# Shaping a minibinder against SarZ

This site on the bacterial HTH-type transcriptional regulator SarZ mixes lysines and arginine with threonines and small nonpolar residues, mostly on helices. A binder must cover the nonpolar surface while accommodating the charges and hydrogen-bonding groups beside it.

Target sequence: MTEINEKEDLLLLDKQLCFPLYACARKIVAAYHPFLKKIGLTYTQYVTMMVIWEKKEISVHDLGERLYLDSGTLTPVLKKLESFGYIERHRSTEDERVVIAILTEKGQALKEQARQVPEQMSCHLTDQGVTFTPDEITALKGELYKILNALK

Starting 94-residue minibinder: SEEEQEEENRRIARRYMRKLREALENANLKDEEAREEILDVLEAIMKYAEEEDLIEFMYFAEREVLLSPKMSKEAAEEVREMLLRELERFLAQQ

Structure prediction before any mutation:
């Protein structure tokens, strides 16, 4: 989103909303790396597992809806997680066109290792001087999901 | 030592970066097998990467490769060429 002022002001980087969103996303994902490296996941694998840890069993379509990705994009991610033994993929007995991702015992055990990651990241940000009140977090998430849902 | 381990990791990451270059040189990003190979190599680089800018580039590359099925053939080819140019920049560093 761009702040509206005048024609020339629209080309100033400091007036752009979308650039700080882009820059933050890059930096935040990179900041997870030291913590995720210890449990053997990339960030994309990690957020995919977060949904599967919550649901235990989910269609690949519904998983994609939660992650704002389509099934074709998710297929390589899911194949990798399956090769690690963290999930299994099966076709639905009710509709063979539907693929279901299912959490394995090994994948459940990984959740226990991953429990520290959100706290580790929070502490890292606090150490860098980044703190938010709960109300600020709620407001920021609300605006981000408004954008995500509109551009789906 | 940690310093010796970090330097070894950099050597390993550079070896995988050369493999990534090979995988990208003739890739069709619209092809699932090509994407899977590239993503495997990106993950290997990320496992050993020690520099933040390299880590950021690897995640950027992962995103572009994952999204390439939705691109036109021409756009996917532009992504492939851009990734190669950036990768050559990292390989030239030393």
């Amino acid at each position: 989103m761009t702040e509206i002022n005048e024609k020339e002001d629209l080309l100033l980087l400091d007036k752009q909303l979308c650039f700080p969103l882009y820059a933050c996303a890059r930096k935040i994902v990179a900041a997870y790396h030291p913590f995720l490296k210890k449990i053997g996941l990339t960030y994309t694998q990690y957020v995919t597992m977060m949904v599967i840890w919550e649901k235990k069993e989910i269609s690949v379509h519904d998983l994609g809806e939660r992650l704002y990705l389509d099934s074709g994009t998710l297929t390589p991610v899911l194949k990798k997680l399956e090769s690690f033994g963290y999930i299994e993929r099966h076709r639905s007995t009710e509709d063979e066109r539907v693929v279901i991702a299912i959490l394995t015992e090994k994948g459940q055990a990984l959740k226990e290792q991953a429990r520290q990651v959100p706290e580790q990241m929070s502490c890292h940000l606090t150490d860098q001087g980044v703190t938010f009140t709960p109300d600020e977090i709620t407001a920021l998430k609300g605006e981000l999901y408004k954008i995500l849902n509109a551009l789906k | 030592s940690e310093e010796e381990q970090e330097e070894e990791n950099r050597r390993i990451a550079r070896r995988y970066m050369r493999k990534l270059r090979e995988a990208l040189e003739n890739a069709n990003l619209k092809d699932e097998e090509a994407r899977e190979e590239i993503l495997d190599v990106l993950e290997a680089i990320m496992k050993y990467a020690e520099e933040e800018d390299l880590i950021e580039f690897m995640y950027f590359a992962e995103r572009e490769v994952l999204l390439s099925p939705k691109m036109s053939k021409e756009a996917a080819e532009e992504v492939r060429e851009m990734l190669l140019r950036e990768l050559e920049r990292f390989l030239a560093q030393q």

All structures and outcomes here come from computation, not from laboratory measurement.

At the start, binder helix 2 sets acidic side chains against target Lys79 and Lys80. Helix 3 does likewise with target Arg26 and Lys27, and rests Ile55, Tyr59 and Leu66 on the surface. Each variant is made from, and compared with, the template: the best design so far.

## 1. I55Y+E56W+Y59T

Does I55Y+E56W+Y59T reduce affinity for SarZ? Yes, predicted affinity falls sharply.

In the template, Ile55 lies against target Ala30 and His33, Glu56 pairs with target Arg26 and Lys27, and Tyr59 covers target Val29, Thr42 and Tyr43. The variant cannot be placed reliably, and the loss cannot be assigned to one substitution.

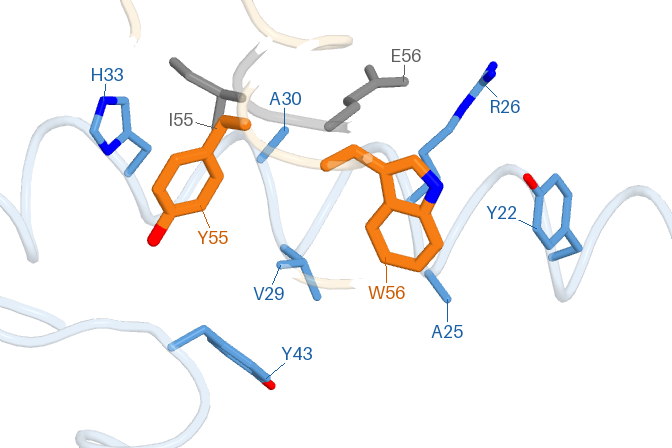
I55Y and E56W near target Arg26, Ala30 and His33, with old side chains gray, new ones orange and target residues blue. Only one of the repeated predictions is pictured each time, with dashes for its possible hydrogen bonds; only those that persist from model to model count as bonds in the text.

## 2. I55Q

What happens to binding with I55Q? Predicted binding drops steeply.

No dependable bound arrangement emerges. Glutamine probably suits the spot poorly because it brings a polar amide where isoleucine lays hydrocarbon against target Ala30 and His33.

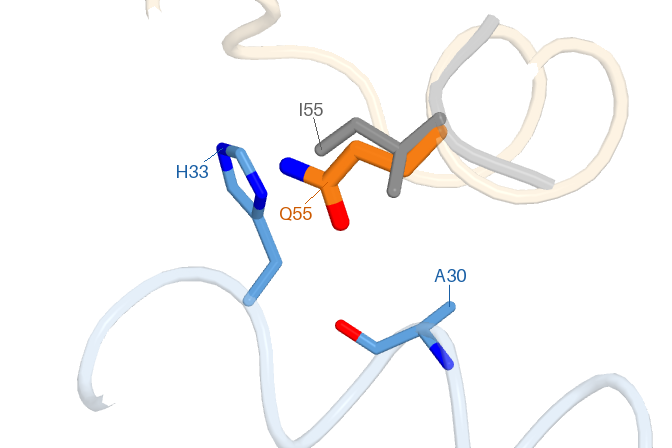
I55Q beside target Ala30 and His33.

## 3. E56D+K70A

Would E56D+K70A be a step backward? Yes, a large one in the prediction.

Aspartate may be too short to keep Glu56's salt bridges to target Arg26 and Lys27, while alanine removes most of the side chain that meets target Asp70. The variant's placement is uncertain, and either substitution could be responsible.

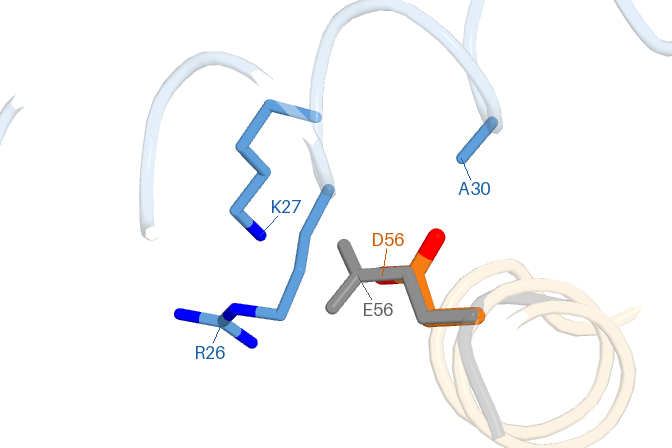
E56D, laid onto the earlier design's pose, near target Arg26 and Lys27.

## 4. R18E+E43Q+I55V

Would R18E+E43Q+I55V bind less well than the template? No, it is expected to bind about as well, and the template stays.

Binder Gln43 gives up a salt bridge to target Lys80 but hydrogen-bonds to target Gln45 and the Gly40 backbone, perhaps an even trade. Val55 keeps isoleucine's partners, and binder position 18 has no lasting contact either way.

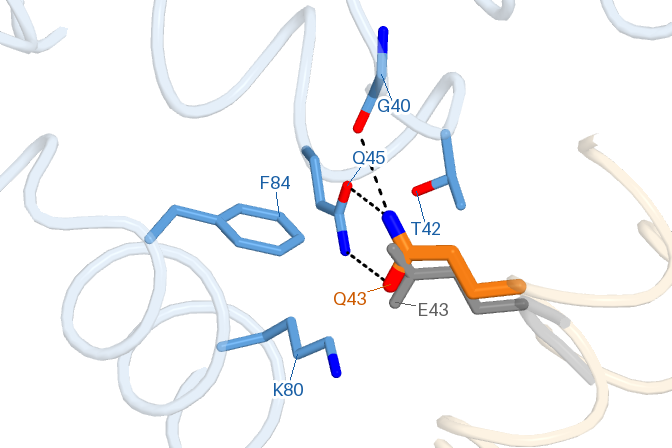
E43Q among target Gly40, Gln45, Lys80 and Phe84.

## 5. E50D+R63M

Does E50D+R63M reduce affinity? No, predicted affinity rises, and both substitutions enter the template.

The direct contacts explain little: binder Asp50 makes no lasting contact, and Met63 only grazes target Thr44. The effect may be indirect, since binder Ala49 gains a backbone hydrogen bond to target Lys37 and binder Glu43 settles against target Lys80.

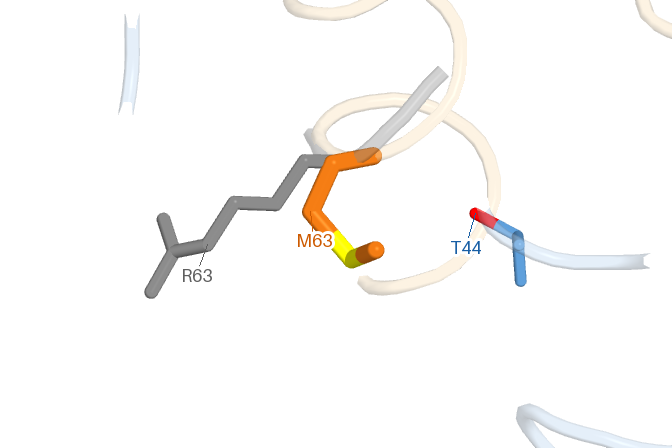
R63M near target Thr44.

## 6. E43R

What does E43R do to binding? Computed binding decreases greatly.

Binder Glu43 hydrogen-bonds to target Gln45 and pairs with target Lys80. Arginine puts a positive charge beside that lysine, so repulsion is a plausible cause, although the variant's structure is too uncertain to show it.

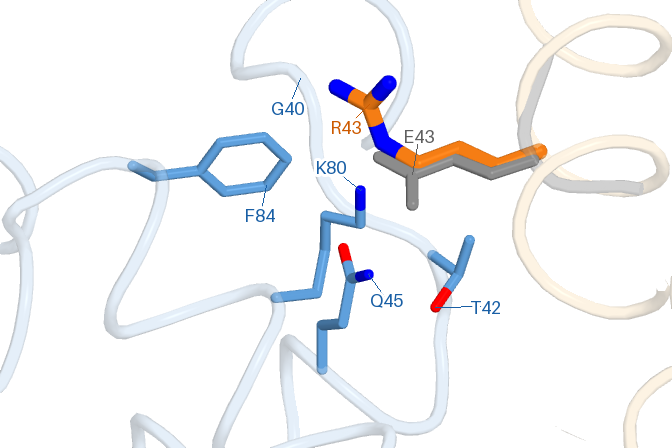
E43R near target Gln45, Lys80 and Phe84.

## 7. E36D

Would E36D set the binder back? No, predicted binding stands still, and the template keeps Glu36.

Both acids form a salt bridge with target Lys79, whose flexible side chain presumably accommodates the shorter partner.

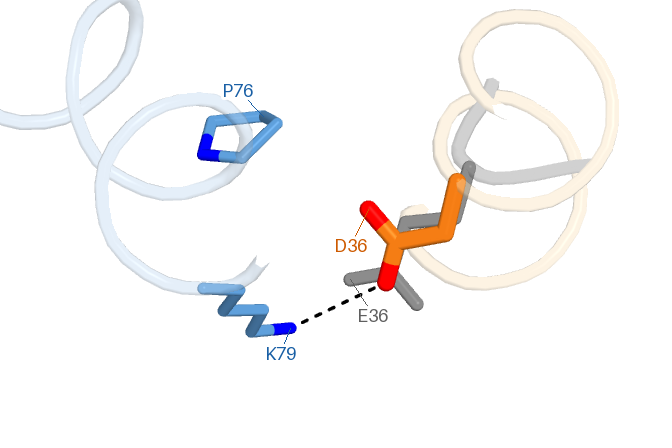
E36D beside target Pro76 and Lys79.

## 8. P69H

Would the P69H variant bind less well than the template? No, it is predicted to bind far better, and it becomes the template.

Binder Pro69 has no persistent partner. Histidine hydrogen-bonds to target Asp70 and Thr73, including the latter's backbone, and lies against target Gly72 and Thr73. A ring that both packs and hydrogen-bonds seems to suit this polar patch, outweighing losses such as binder Tyr59's bond to the target Tyr43 backbone.

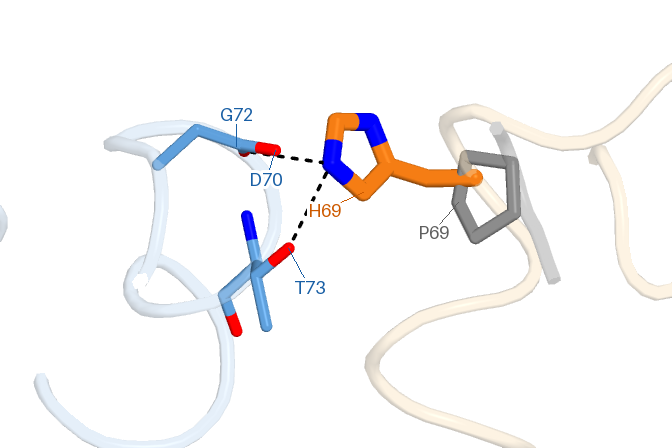
P69H beside target Asp70, Gly72 and Thr73.

## 9. M46Q

Does M46Q lower affinity? Yes, modelled affinity decreases.

Glutamine keeps methionine's contacts with target His33 and Thr42 and even adds a hydrogen bond to the target Leu41 backbone. That bond may not repay the cost of taking an amide out of water.

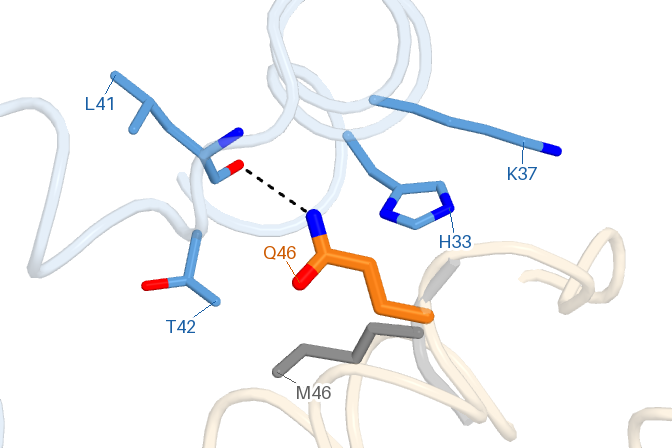
M46Q near target His33, Leu41 and Thr42.

## 10. I55V

What happens with I55V alone? Predicted binding stays put, so the template is unchanged.

Valine still rests on target Ala30 and His33, suggesting that a smaller branched hydrocarbon is enough.

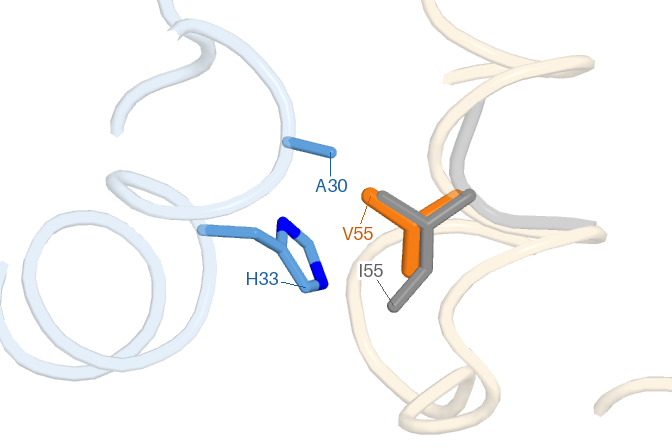
I55V beside target Ala30 and His33.

## 11. I55H

Would I55H be a step backward? Yes, computed binding worsens.

The new histidine hydrogen-bonds to target His33 but leaves target Ala30, and binder Met46 and Tyr59 stop packing against His33. As with glutamine here, a polar group appears to be a poor replacement for compact nonpolar contact.

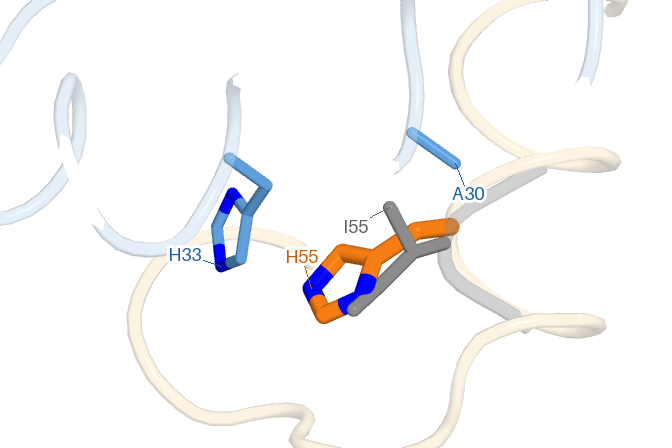
I55H beside target Ala30 and His33.

## 12. E43Q+M46F+I55V

Would E43Q+M46F+I55V bind less well than the template? No, it is expected to bind better, and all three substitutions carry forward.

Binder Gln43 hydrogen-bonds to target Gln45 and the Gly40 backbone and leans on target Lys80 and Phe84. Phe46 takes methionine's place against target His33 and Thr42, while Val55 keeps isoleucine's contacts. The level results of variants 4 and 10 hint that the aromatic ring helps, but no variant isolates it, so the gain belongs to the combination.

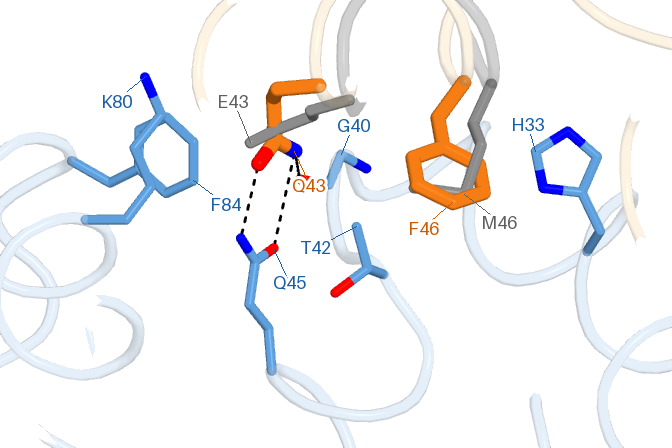
E43Q and M46F among target His33, Gly40, Thr42, Gln45, Lys80 and Phe84.

## 13. Q43R+K70F

Does Q43R+K70F reduce affinity? Yes, predicted affinity declines by a wide margin.

Binder Arg43 loses the hydrogen bond to target Gln45 and sits against positively charged target Lys80. Phe70 trades a salt bridge with target Asp70 for packing, and neighbouring binder His69 loses its bonds to Asp70 and the target Thr73 backbone. Variant 6 makes arginine a likely contributor, though both substitutions may hurt.

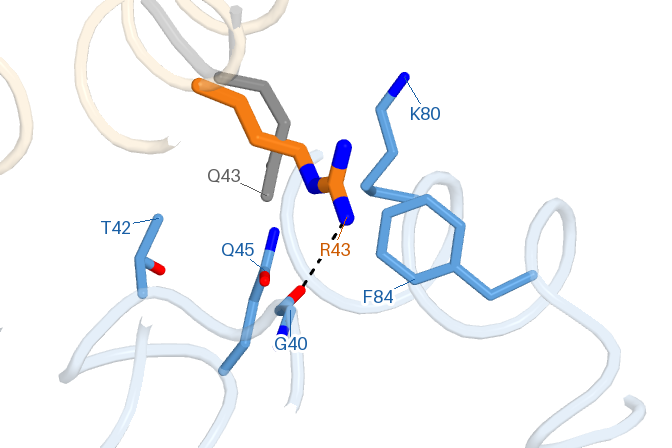
Q43R near target Gly40, Gln45, Lys80 and Phe84.

## 14. E32Y+Y48R+H69N

How does binding respond to E32Y+Y48R+H69N? It decreases in the prediction.

Of histidine's contacts, binder Asn69 retains only a hydrogen bond to target Thr73. Tyr32 exchanges a salt bridge with target Lys79 for contact with target Thr75 and Pro76, and Arg48 loses a glancing touch on target Lys37. Either of the first two changes could explain the decline.

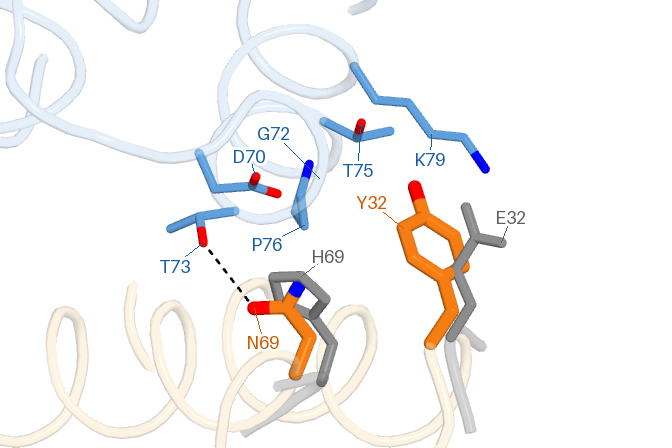
H69N and E32Y near target Asp70, Thr73, Thr75, Pro76 and Lys79.

## 15. H69S+K70S+R89E

Would H69S+K70S+R89E move the binder backward? Yes, modelled binding weakens.

The short serines only brush the target, giving up His69's hydrogen bonds and Lys70's salt bridge to target Asp70. Binder position 89 has no lasting contact in either form, so the serines are the likelier cause.

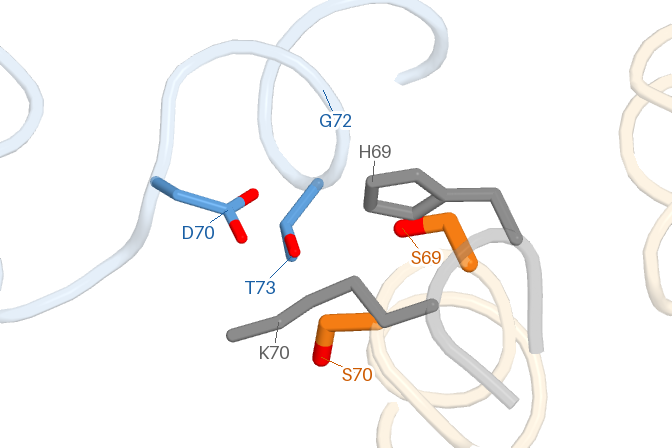
H69S and K70S near target Asp70, Gly72 and Thr73.

## 16. A49L+V55Q+M63N

Would A49L+V55Q+M63N bind less well than the template? Yes, it is predicted to bind far less well.

In the template, Ala49 makes a backbone hydrogen bond to target His33, Val55 meets target Ala30 and His33, and Met63 skims target Thr44. The variant has no trustworthy placement. Glutamine at 55 is suspect given variant 2, but the other substitutions may contribute.

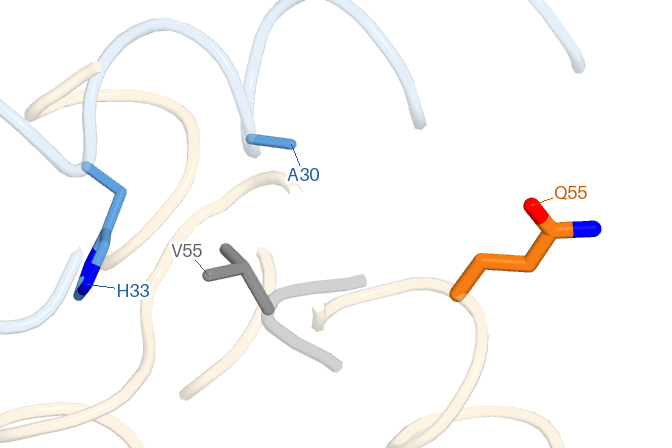
V55Q, laid onto the earlier design's pose, beside target Ala30 and His33.

## What SarZ wants from a binder

The best design is variant 12, carrying E43Q+M46F+E50D+I55V+R63M+P69H. It is predicted to bind far better than the start, with a confidently modelled interface.

Final sequence: SEEEQEEENRRIARRYMRKLREALENANLKDEEAREEILDVLQAIFKYADEEDLVEFMYFAEMEVLLSHKMSKEAAEEVREMLLRELERFLAQQ

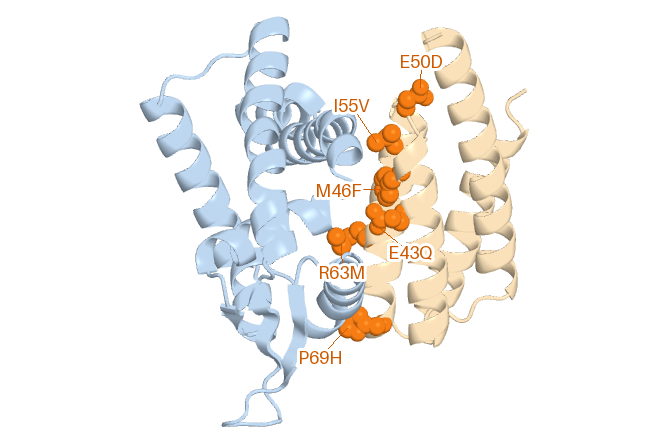
The final complex, with the target pale blue, the binder pale orange and side chains that differ from the start as orange spheres.

The predictions favor nonpolar contact around target Ala30, His33 and Thr42: isoleucine or valine at binder position 55, and phenylalanine or methionine at 46. Binder Tyr59 extends this patch, while Leu39 and Leu66 cover target Pro76, though none of these three is tested alone.

At the polar patch around target Asp70 and Thr73, they favor histidine at binder position 69, the clearest single gain, with Lys70 kept beside it. Binder position 43 takes glutamine or glutamate, each able to hydrogen-bond to target Gln45. Acids at binder positions 32, 36 and 40 meet target Lys79 and Lys80, and those at 52 and 56 meet the target's Arg26 and Lys27 pair.

The predictions argue against arginine at binder position 43, glutamine at 46, and glutamine or histidine at 55. Less certainly, because the evidence comes from combined substitutions, they also argue against shortening binder Glu56, His69 or Lys70.